User: What chemical problem does a nanobody face on molybdopterin-guanine dinucleotide biosynthesis protein A from Chloroflexales?

Reply: The surface, built from helix, strand and loop, mixes greasy side chains with charges and backbone polar groups. A binder has to cover the former without leaving the latter stripped of water and unpaired. Nothing here comes from an assay: structures and effects on binding are all model predictions.

User: These are the sequences, numbered sequentially rather than by an antibody scheme.

Target, possibly a single domain: MFARVQSVEPSDGQRVRVVFTTGEEREIDLSPYIATGPIFALVRTDPAFFRTVFVDGGTVAWPNGADIDPDVLYHGRTPPWAEATLYTEESRSR

Starting nanobody: DVQLQASGGGSVQAGGSLRLSCVASQNFWNFKITGWYRQVPGSQRERVALIFKDRTFLAGSVEGRFTISRDNAKNSIYLQMNNLKPEDSAVYYCRAFKSTEYWGQGTQVTVSS

In silico complex, binder last:
């Protein structure tokens, strides 16, 4: 099932409230998804910038171009870079 | 329902300037994010410039050359495009987002070398 984000609102800390195009609403902790990577540096370190989160192309995104795949959020998947130490895998980025 | 009307496109030589305008049928101050995207044939739309409250965010490729602004009294946003390059040629779309997104029809910008 391919989920897209219909709406997103920041809540406490690094959490967001997301409505998916399925109609499902969740509060999700984004800290695992923004923990590394230069594009996310401002997102994880500046609370005012984190709160600029919006929907762009069905993704959870920030104005600097950072985004998170909605399927990752919908299924609760561990980000590929967080799993690299568990097994060798050549990821195909999207 | 929200309708956005973009205008101000045209043809210009490299190094020239254009100013795009977008007027909304409803109040722009009710949107979380407003701004401009562009698209060349065969590619996805790419972010150009966004306004969030009183803050602006520009794509790296246009920083220093483009400026985005909002005039709440005229219910409009503007994109001032200076020092235009051939790679800036695209259809430019204005966008408004609150909980869902709204798009304008687009205005063509063509920059000749």
């Amino acid at each position: 099932m391919f989920a897209r984000v219909q709406s997103v609102e920041p809540s406490d800390g690094q959490r967001v409230r997301v409505v998916f195009t399925t109609g499902e609403e969740r509060e999700i902790d984004l800290s695992p998804y923004i923990a590394t990577g230069p594009i996310f540096a401002l997102v994880r370190t500046d609370p005012a910038f984190f709160r600029t989160v919006f929907v762009d192309g069905g993704t959870v995104a920030w104005p600097n171009g950072a985004d998170i795949d909605p399927d990752v959020l919908y299924h609760g998947r561990t980000p590929p870079w967080a799993e690299a130490t568990l097994y060798t895998e050549e990821s195909r980025s999207r | 329902d929200v309708q956005l009307q973009a205008s101000g496109g045209g043809s210009v030589q490299a190094g020239g300037s254009l100013r795009l305008s977008c007027v909304a049928s409803q109040n722009f101050w009710n949107f979380k994010i407003t701004g401009w995207y562009r698209q060349v044939p065969g590619s996805q739309r790419e972010r150009v410039a966004l306004i969030f409250k009183d803050r602006t965010f520009l794509a790296g490729s246009v920083e220093g050359r483009f400026t985005i602004s909002r005039d709440n009294a005229k219910n409009s946003i503007y994109l001032q495009m200076n020092n235009l390059k051939p790679e800036d040629s695209a259809v430019y779309y204005c966008r408004a987002f609150k909980s869902t997104e709204y798009w304008g029809q687009g205005t063509q910008v063509t920059v000749s070398s």

With that nanobody as the parent, what does F57Y+T100D do?

Reply: It is computed to be unfavorable. The mutations add a hydroxyl in CDR2 and an acid in CDR3. Neither parent nor candidate docks convincingly, so no contacts explain the decline.

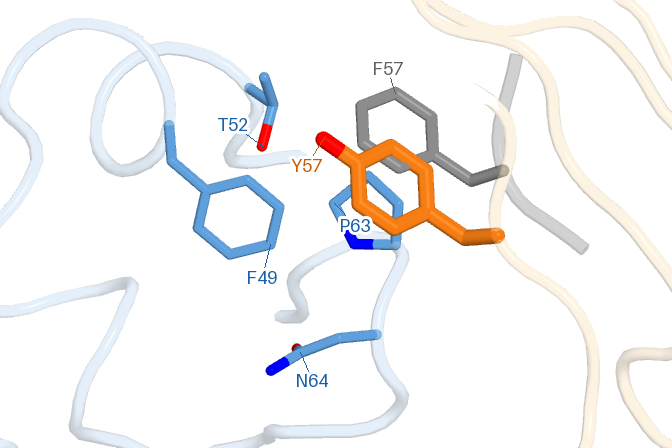
F57Y near the target's Phe49, Thr52, Pro63 and Asn64, with the old side chain gray, the new one orange and target residues blue. Only one of the repeated predictions is pictured each time, with dashes for its possible hydrogen bonds; a bond that most other predictions lack is treated as absent in the text.

User: What about K32T+S99Q?

Reply: This pair also computes as unfavorable. CDR1 loses a positive charge and CDR3 gains an amide, but the nanobody's placement remains uncertain.

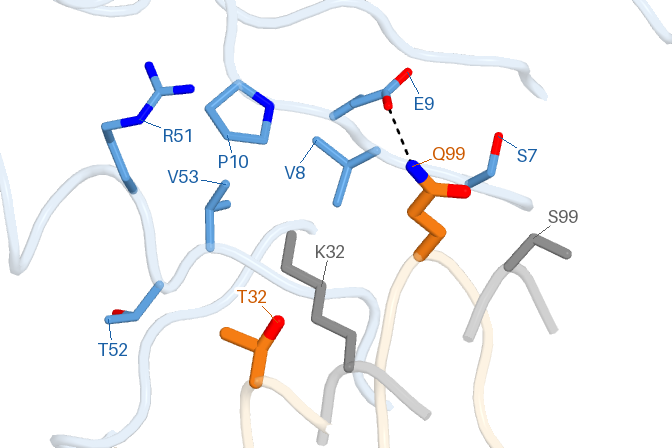
K32T+S99Q with the target's Ser7 to Pro10 and Arg51 to Val53.

User: And L50I+F57P+R95F?

Reply: The computed effect is unfavorable. CDR2 gains a β-branched residue and trades a ring for proline, while CDR3 exchanges a charge for an aromatic. No reliable interface emerges.

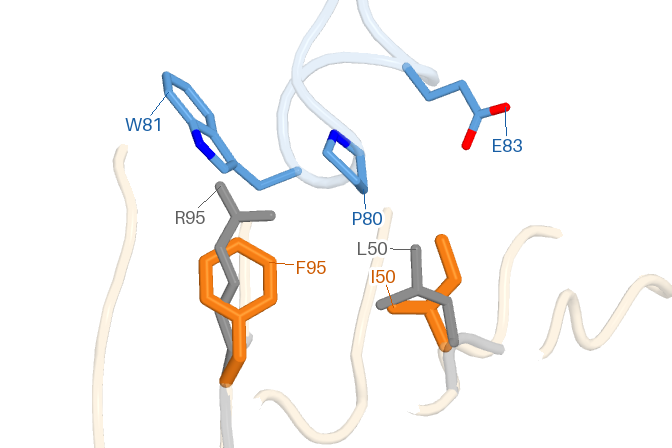
R95F and L50I near the target's Pro80, Trp81 and Glu83, with the old binder laid onto the new pose.

User: How does F57S+R95W fare?

Reply: It is computed to be unfavorable. Removing an aromatic from CDR2 and adding one to CDR3 leaves the docking unresolved.

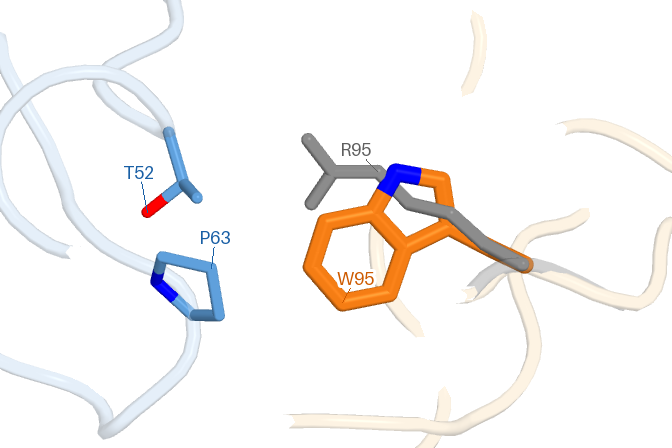
R95W near the target's Thr52 and Pro63, with the old binder laid onto the new pose.

User: What comes of I33V+F52L+F57W?

Reply: An unfavorable result is computed. Binder positions 33, in CDR1, and 52, in CDR2, shrink while 57 grows. All stay hydrophobic, but there is no dependable pose to interpret.

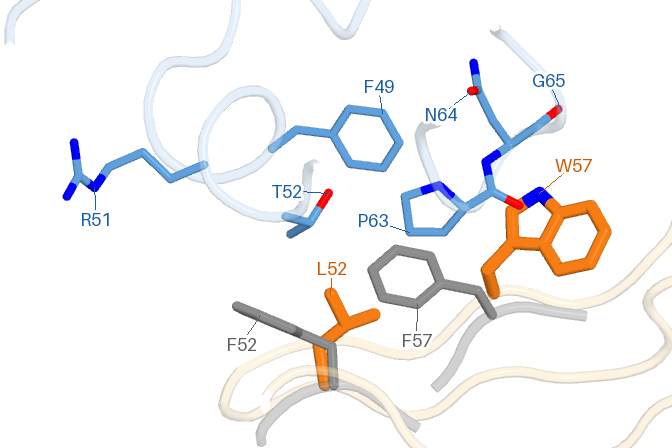
F57W and F52L with the target's Phe49, Arg51, Thr52 and Pro63 to Gly65.

User: And R95I+F97L+S99R, all in CDR3?

Reply: They compute as unfavorable together. The positive charge moves along the loop and aliphatic side chains come in, without settling where the nanobody sits.

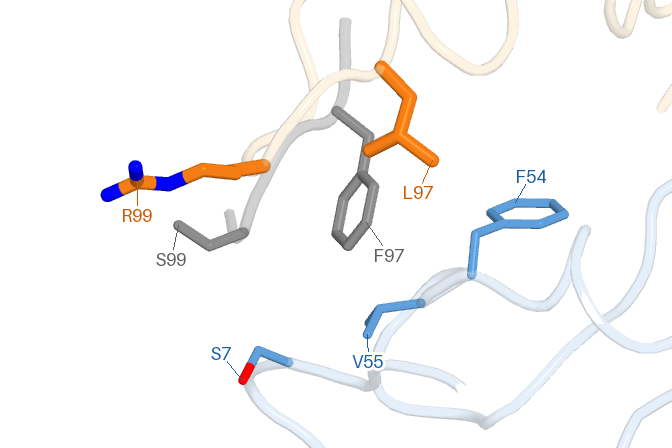
F97L and S99R near the target's Ser7, Phe54 and Val55.

User: What does I33V+F52Y+E101D do?

Reply: This too is computed to be unfavorable. Two side chains shorten and a CDR2 ring gains a hydroxyl, with no trustworthy contacts to say why that matters. The starting design remains the parent.

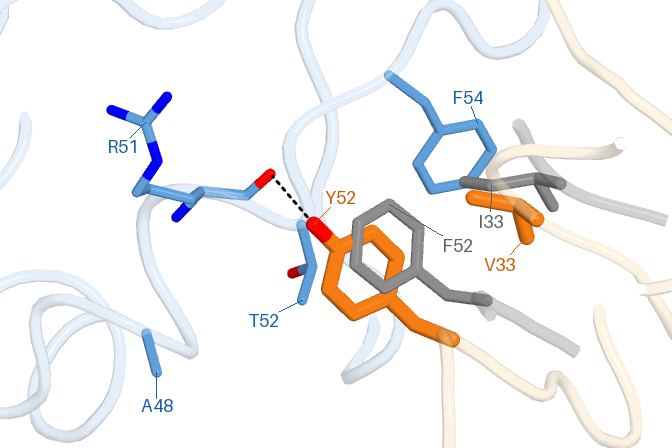
F52Y and I33V near the target's Ala48, Arg51, Thr52 and Phe54.

User: What about N30D+L50M+F52W?

Reply: It is computed to be strongly favorable and becomes the parent. A well-defined pose appears. In CDR2, Trp52 lies against the target's helical Ala48, Phe49 and Thr52, while Met50 meets the target's strand residue Phe54 and loop residue Pro63. Asp30, in CDR1, has no lasting contact.

A broad indole and a flexible thioether plausibly suit this largely nonpolar patch. The mutations arrive together, though, so none can take sole credit.

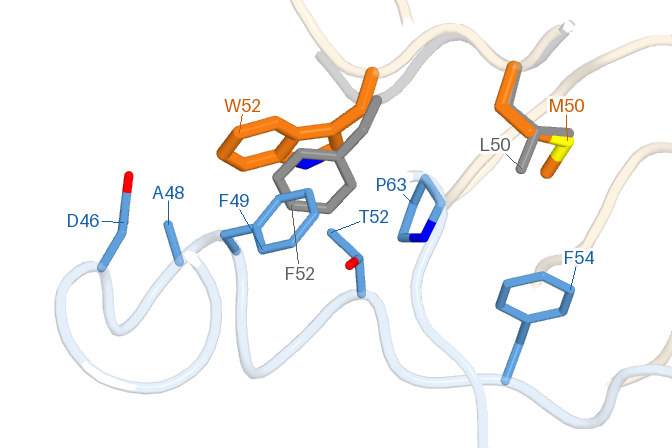
F52W and L50M with the target's Ala48, Phe49, Thr52, Phe54 and Pro63, the old binder laid onto the new pose.

User: How does I33T+F97L compare with that parent?

Reply: The computed change is strongly unfavorable. The binder's Ile33 touches the target's Thr52, Phe54 and Pro63, and the smaller, polar threonine no longer reaches Phe54. Leucine at binder position 97 only grazes the target's Thr52 and Phe54, where phenylalanine rested against Phe54. Poorer coverage of that ring is a likely cost.

The binder's Lys32 also loses its contact with the target's Thr52 and its hydrogen bonds to the backbone of Arg51 and Val53.

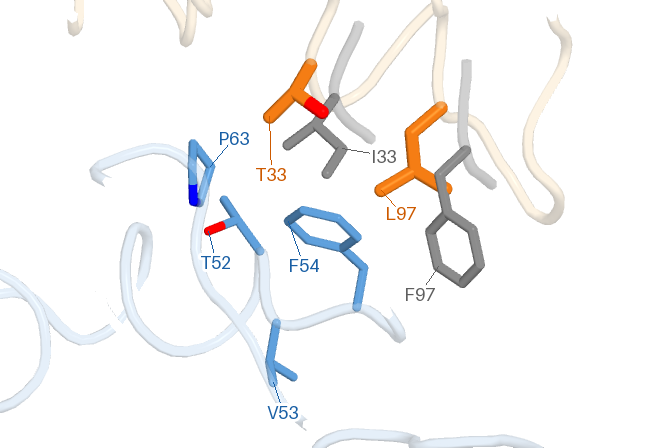
I33T+F97L with the target's Thr52, Val53, Phe54 and Pro63.

User: And F97P+E101D?

Reply: This candidate is computed to be favorable, and it is the new parent. The binder's Pro97 keeps the contact with target Phe54, as suits a compact ring that stacks well on aromatics. Its Asp101 gives up glutamate's glancing touch on target Val55.

The binder's framework Arg47 gains a salt bridge to target Asp56 and hydrogen bonds to the backbone of target Trp62 and Pro63. Proline may reshape CDR3 helpfully, but its effect isn't isolated. The binder's Lys32 contacts vanish here too, so they seem dispensable.

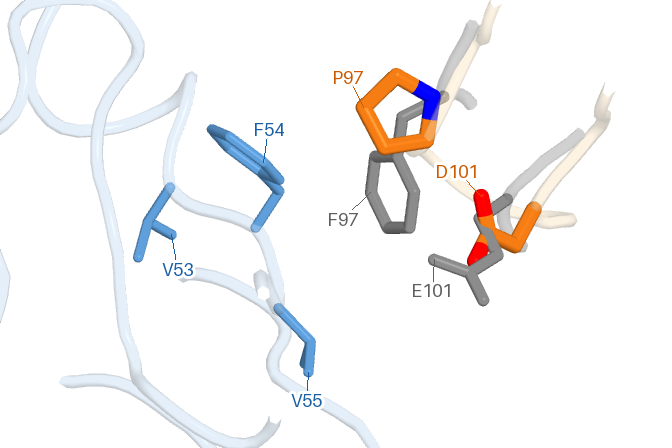
F97P+E101D beside the target's Val53, Phe54 and Val55.

User: What happens with K53W+R55V+R95K?

Reply: It computes as strongly unfavorable, and the pose becomes unreliable. In the parent's CDR2, Lys53 brushes target Ala48 and Arg55 leans on target Leu42. The binder's Arg95 does more: it lies against target Phe54, hydrogen-bonds to the Val55 backbone and forms a salt bridge with Asp56. Lysine keeps the charge but lacks the flat guanidinium that may let one residue do all this. The CDR2 mutations could also contribute.

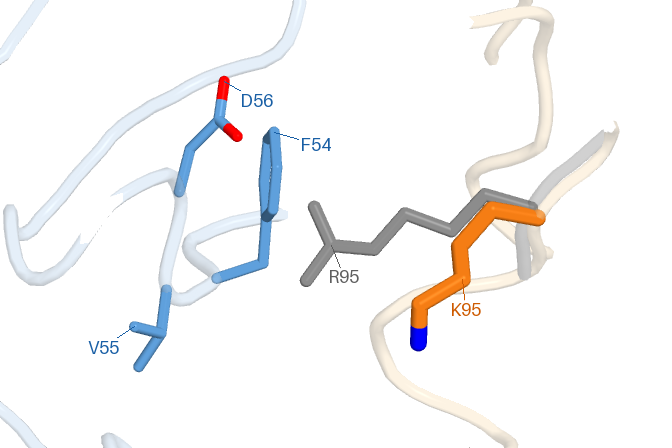
R95K with the target's Phe54, Val55 and Asp56, the variant laid onto the parent's pose.

User: What about W52L+F57Y+P97W?

Reply: A strongly unfavorable effect is computed, again without a credible pose. Leucine offers less surface to the target helix than the binder's Trp52, and tryptophan is far bulkier than its Pro97. Tyrosine adds a hydroxyl where the binder's Phe57 nestles against target Phe49, Pro63 and Asn64. Any of these could upset the fit.

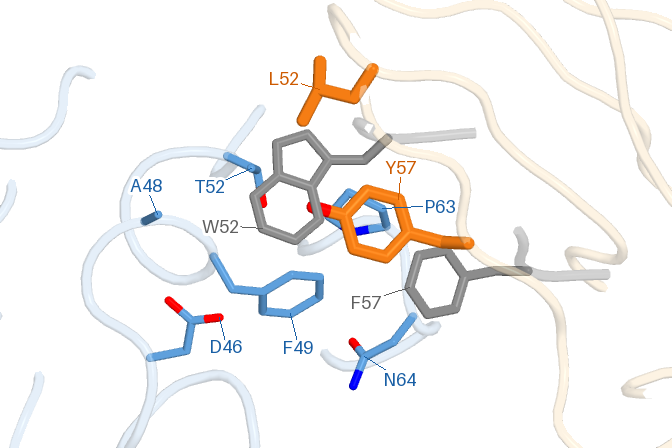
F57Y and W52L with the target's Ala48, Phe49, Thr52, Pro63 and Asn64.

User: And I33L+M50D+F57I?

Reply: The set is computed to be strongly unfavorable, and the docking turns uncertain. All three original side chains touch target Pro63, and the binder's Ile33 and Met50 also cover target Phe54. Burying an aspartate there would probably be costly, though the two shape changes may matter as well.

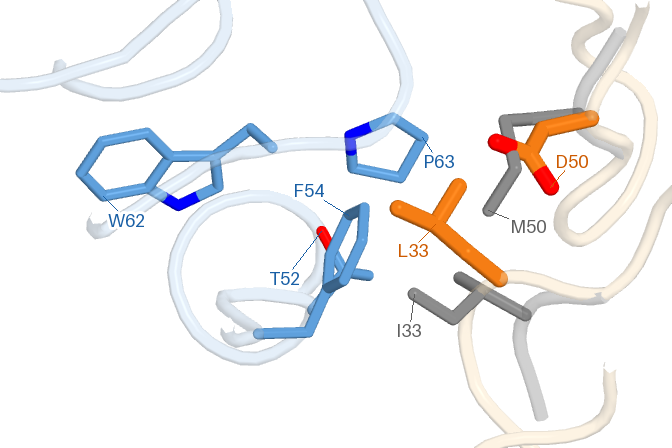
I33L and M50D with the target's Thr52, Phe54, Trp62 and Pro63, the variant laid onto the parent's pose.

User: How does W52F+P97R do?

Reply: It comes out strongly unfavorable in the computation, with no defined pose. The smaller ring may cover less of the target's Ala48, Phe49 and Thr52, while a long, charged side chain replaces the proline beside target Phe54. Their effects cannot be separated.

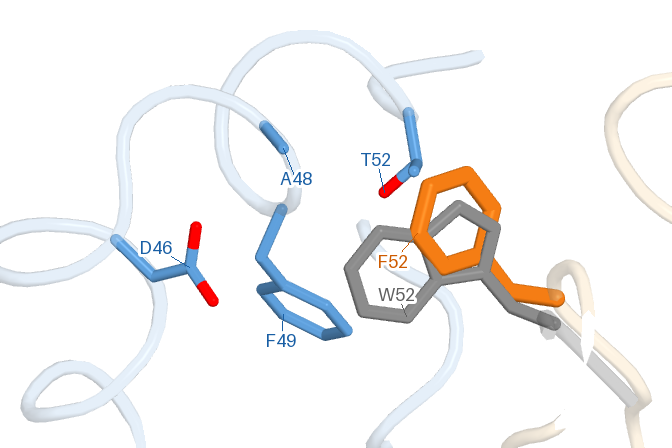
W52F near the target's Asp46, Ala48, Phe49 and Thr52.

User: What does F57I+K98R do?

Reply: It is computed to be strongly unfavorable, and confidence in the interface is lost. The parent's Lys98, in CDR3, hydrogen-bonds to the backbone of target Arg51 and Val53, an arrangement the wider arginine tip may not reproduce. Isoleucine also removes the binder's flat ring beside target Phe49 and Pro63.

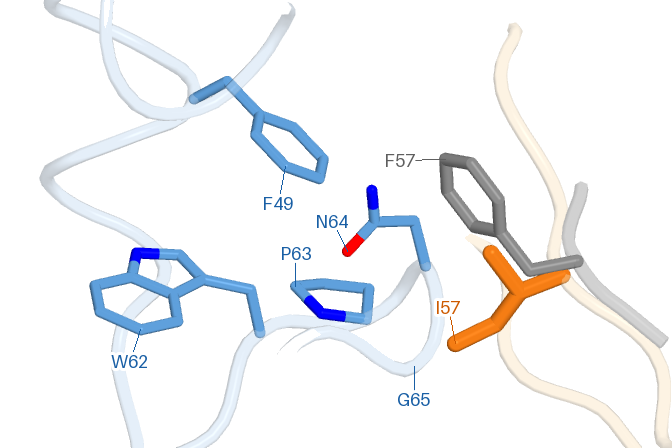
F57I with the target's Phe49 and Trp62 to Gly65, the variant laid onto the parent's pose.

User: And F57L+R95K?

Reply: Strongly unfavorable is the computed verdict, with no secure placement. Leucine preserves greasiness and lysine preserves charge, yet each replaces a planar group, one by target Phe49 and the other by target Phe54 and Asp56. Shape seems to matter at one or both positions.

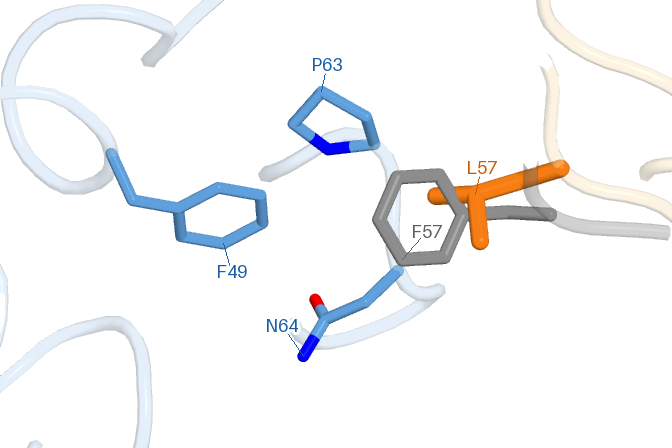
F57L near the target's Phe49, Pro63 and Asn64.

User: What about R55M+P97W?

Reply: The pair computes as strongly unfavorable. The binder's Met55 still touches target Leu42, and its Trp97 reaches target Val55 as well as Phe54. The binder's Lys32 even regains contact with target Thr52 and the Val53 backbone.

However, the binder's Lys98 loses its hydrogen bond to target Arg51, and its Arg47 loses those to target Trp62 and Pro63. The bulky indole may displace CDR3, although the contacts don't settle the cause.

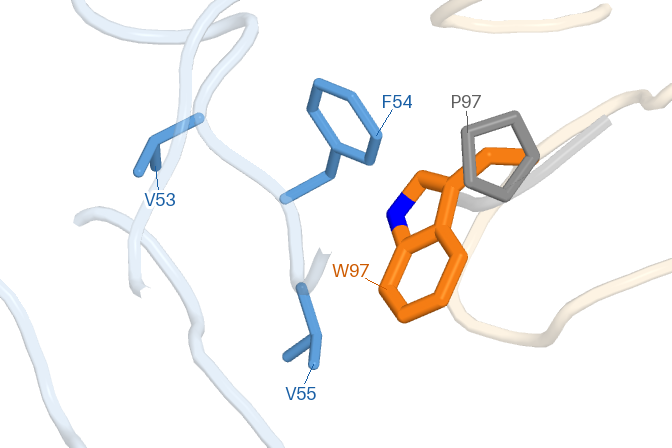
P97W beside the target's Val53, Phe54 and Val55.

User: How does K32S+T100S fare?

Reply: It is computed to be favorable and takes over as parent. Neither binder position holds a steady contact before or after, so the effect is presumably indirect. The binder's Lys98 now also rests against target Thr52, while its Arg55 loosens from target Leu42. Its Arg47 loses the backbone bonds to target Trp62 and Pro63, which suggests they are not essential. The contacts explain little of the gain.

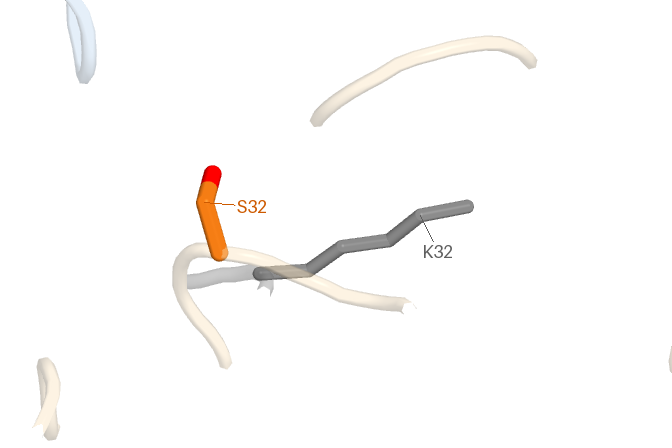
K32S, with no target residue close enough to be drawn.

User: And K53R+R55K+R95P?

Reply: These are computed to be strongly unfavorable. In CDR2, Arg53 skims target Ala48 as lysine did, and Lys55 sits more firmly on target Leu42. But the binder's Pro95 has none of arginine's contacts with target Phe54, Val55 and Asp56.

The binder's framework Tyr37 also loses its hydrogen bond to target Asp56, and its Lys98 slips off target Thr52, though its Arg47 regains the bond to target Trp62. Losing partners for the target's aspartate is a plausible main cost.

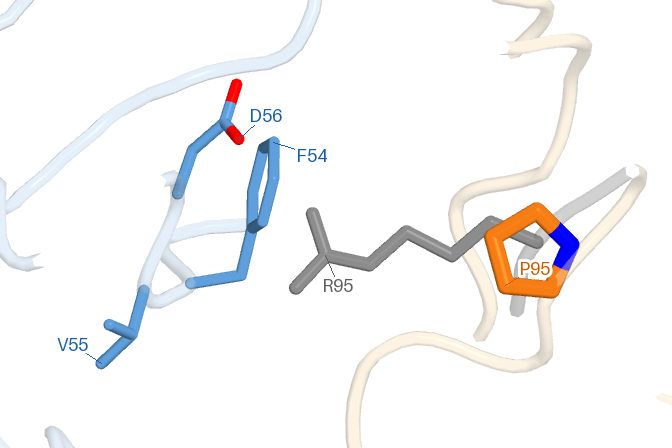
R95P beside the target's Phe54, Val55 and Asp56.

User: Which design is best overall?

Reply: The one carrying N30D+K32S+L50M+F52W+F97P+T100S+E101D. It is computed to be far more favorable than the start and has a confidently predicted interface.

Its sequence: DVQLQASGGGSVQAGGSLRLSCVASQNFWDFSITGWYRQVPGSQRERVAMIWKDRTFLAGSVEGRFTISRDNAKNSIYLQMNNLKPEDSAVYYCRAPKSSDYWGQGTQVTVSS

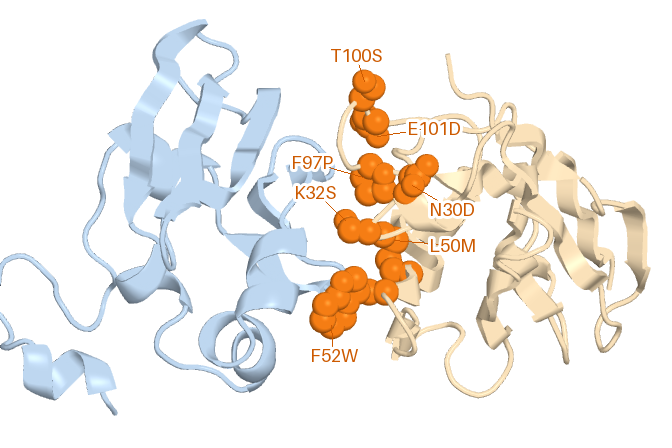
The final complex, target pale blue and binder pale orange, with side chains that differ from the start as orange spheres.

User: So what does this target want from a binder?

Reply: The predictions favor a closely fitted hydrophobic cover with polar anchors beside it. The binder's Ile33, Met50 and compact Pro97 surround target Phe54. Its aromatic Trp52 covers the target helix at Ala48, Phe49 and Thr52, and its Phe57 spans target Leu42, Phe49, Pro63 and Asn64. The binder's Arg95 and Tyr37 pair with target Asp56, while its Arg95 and Lys98 donate hydrogen bonds to the target backbone at Val55, Arg51 and Val53.

On the binder, the predictions disfavor polar residues at 33 or 50, smaller ones at 52, tryptophan or arginine at 97, and replacing Phe57, Arg95 or Lys98, even conservatively. Since the mutations always come in groups, each of these preferences is an inference.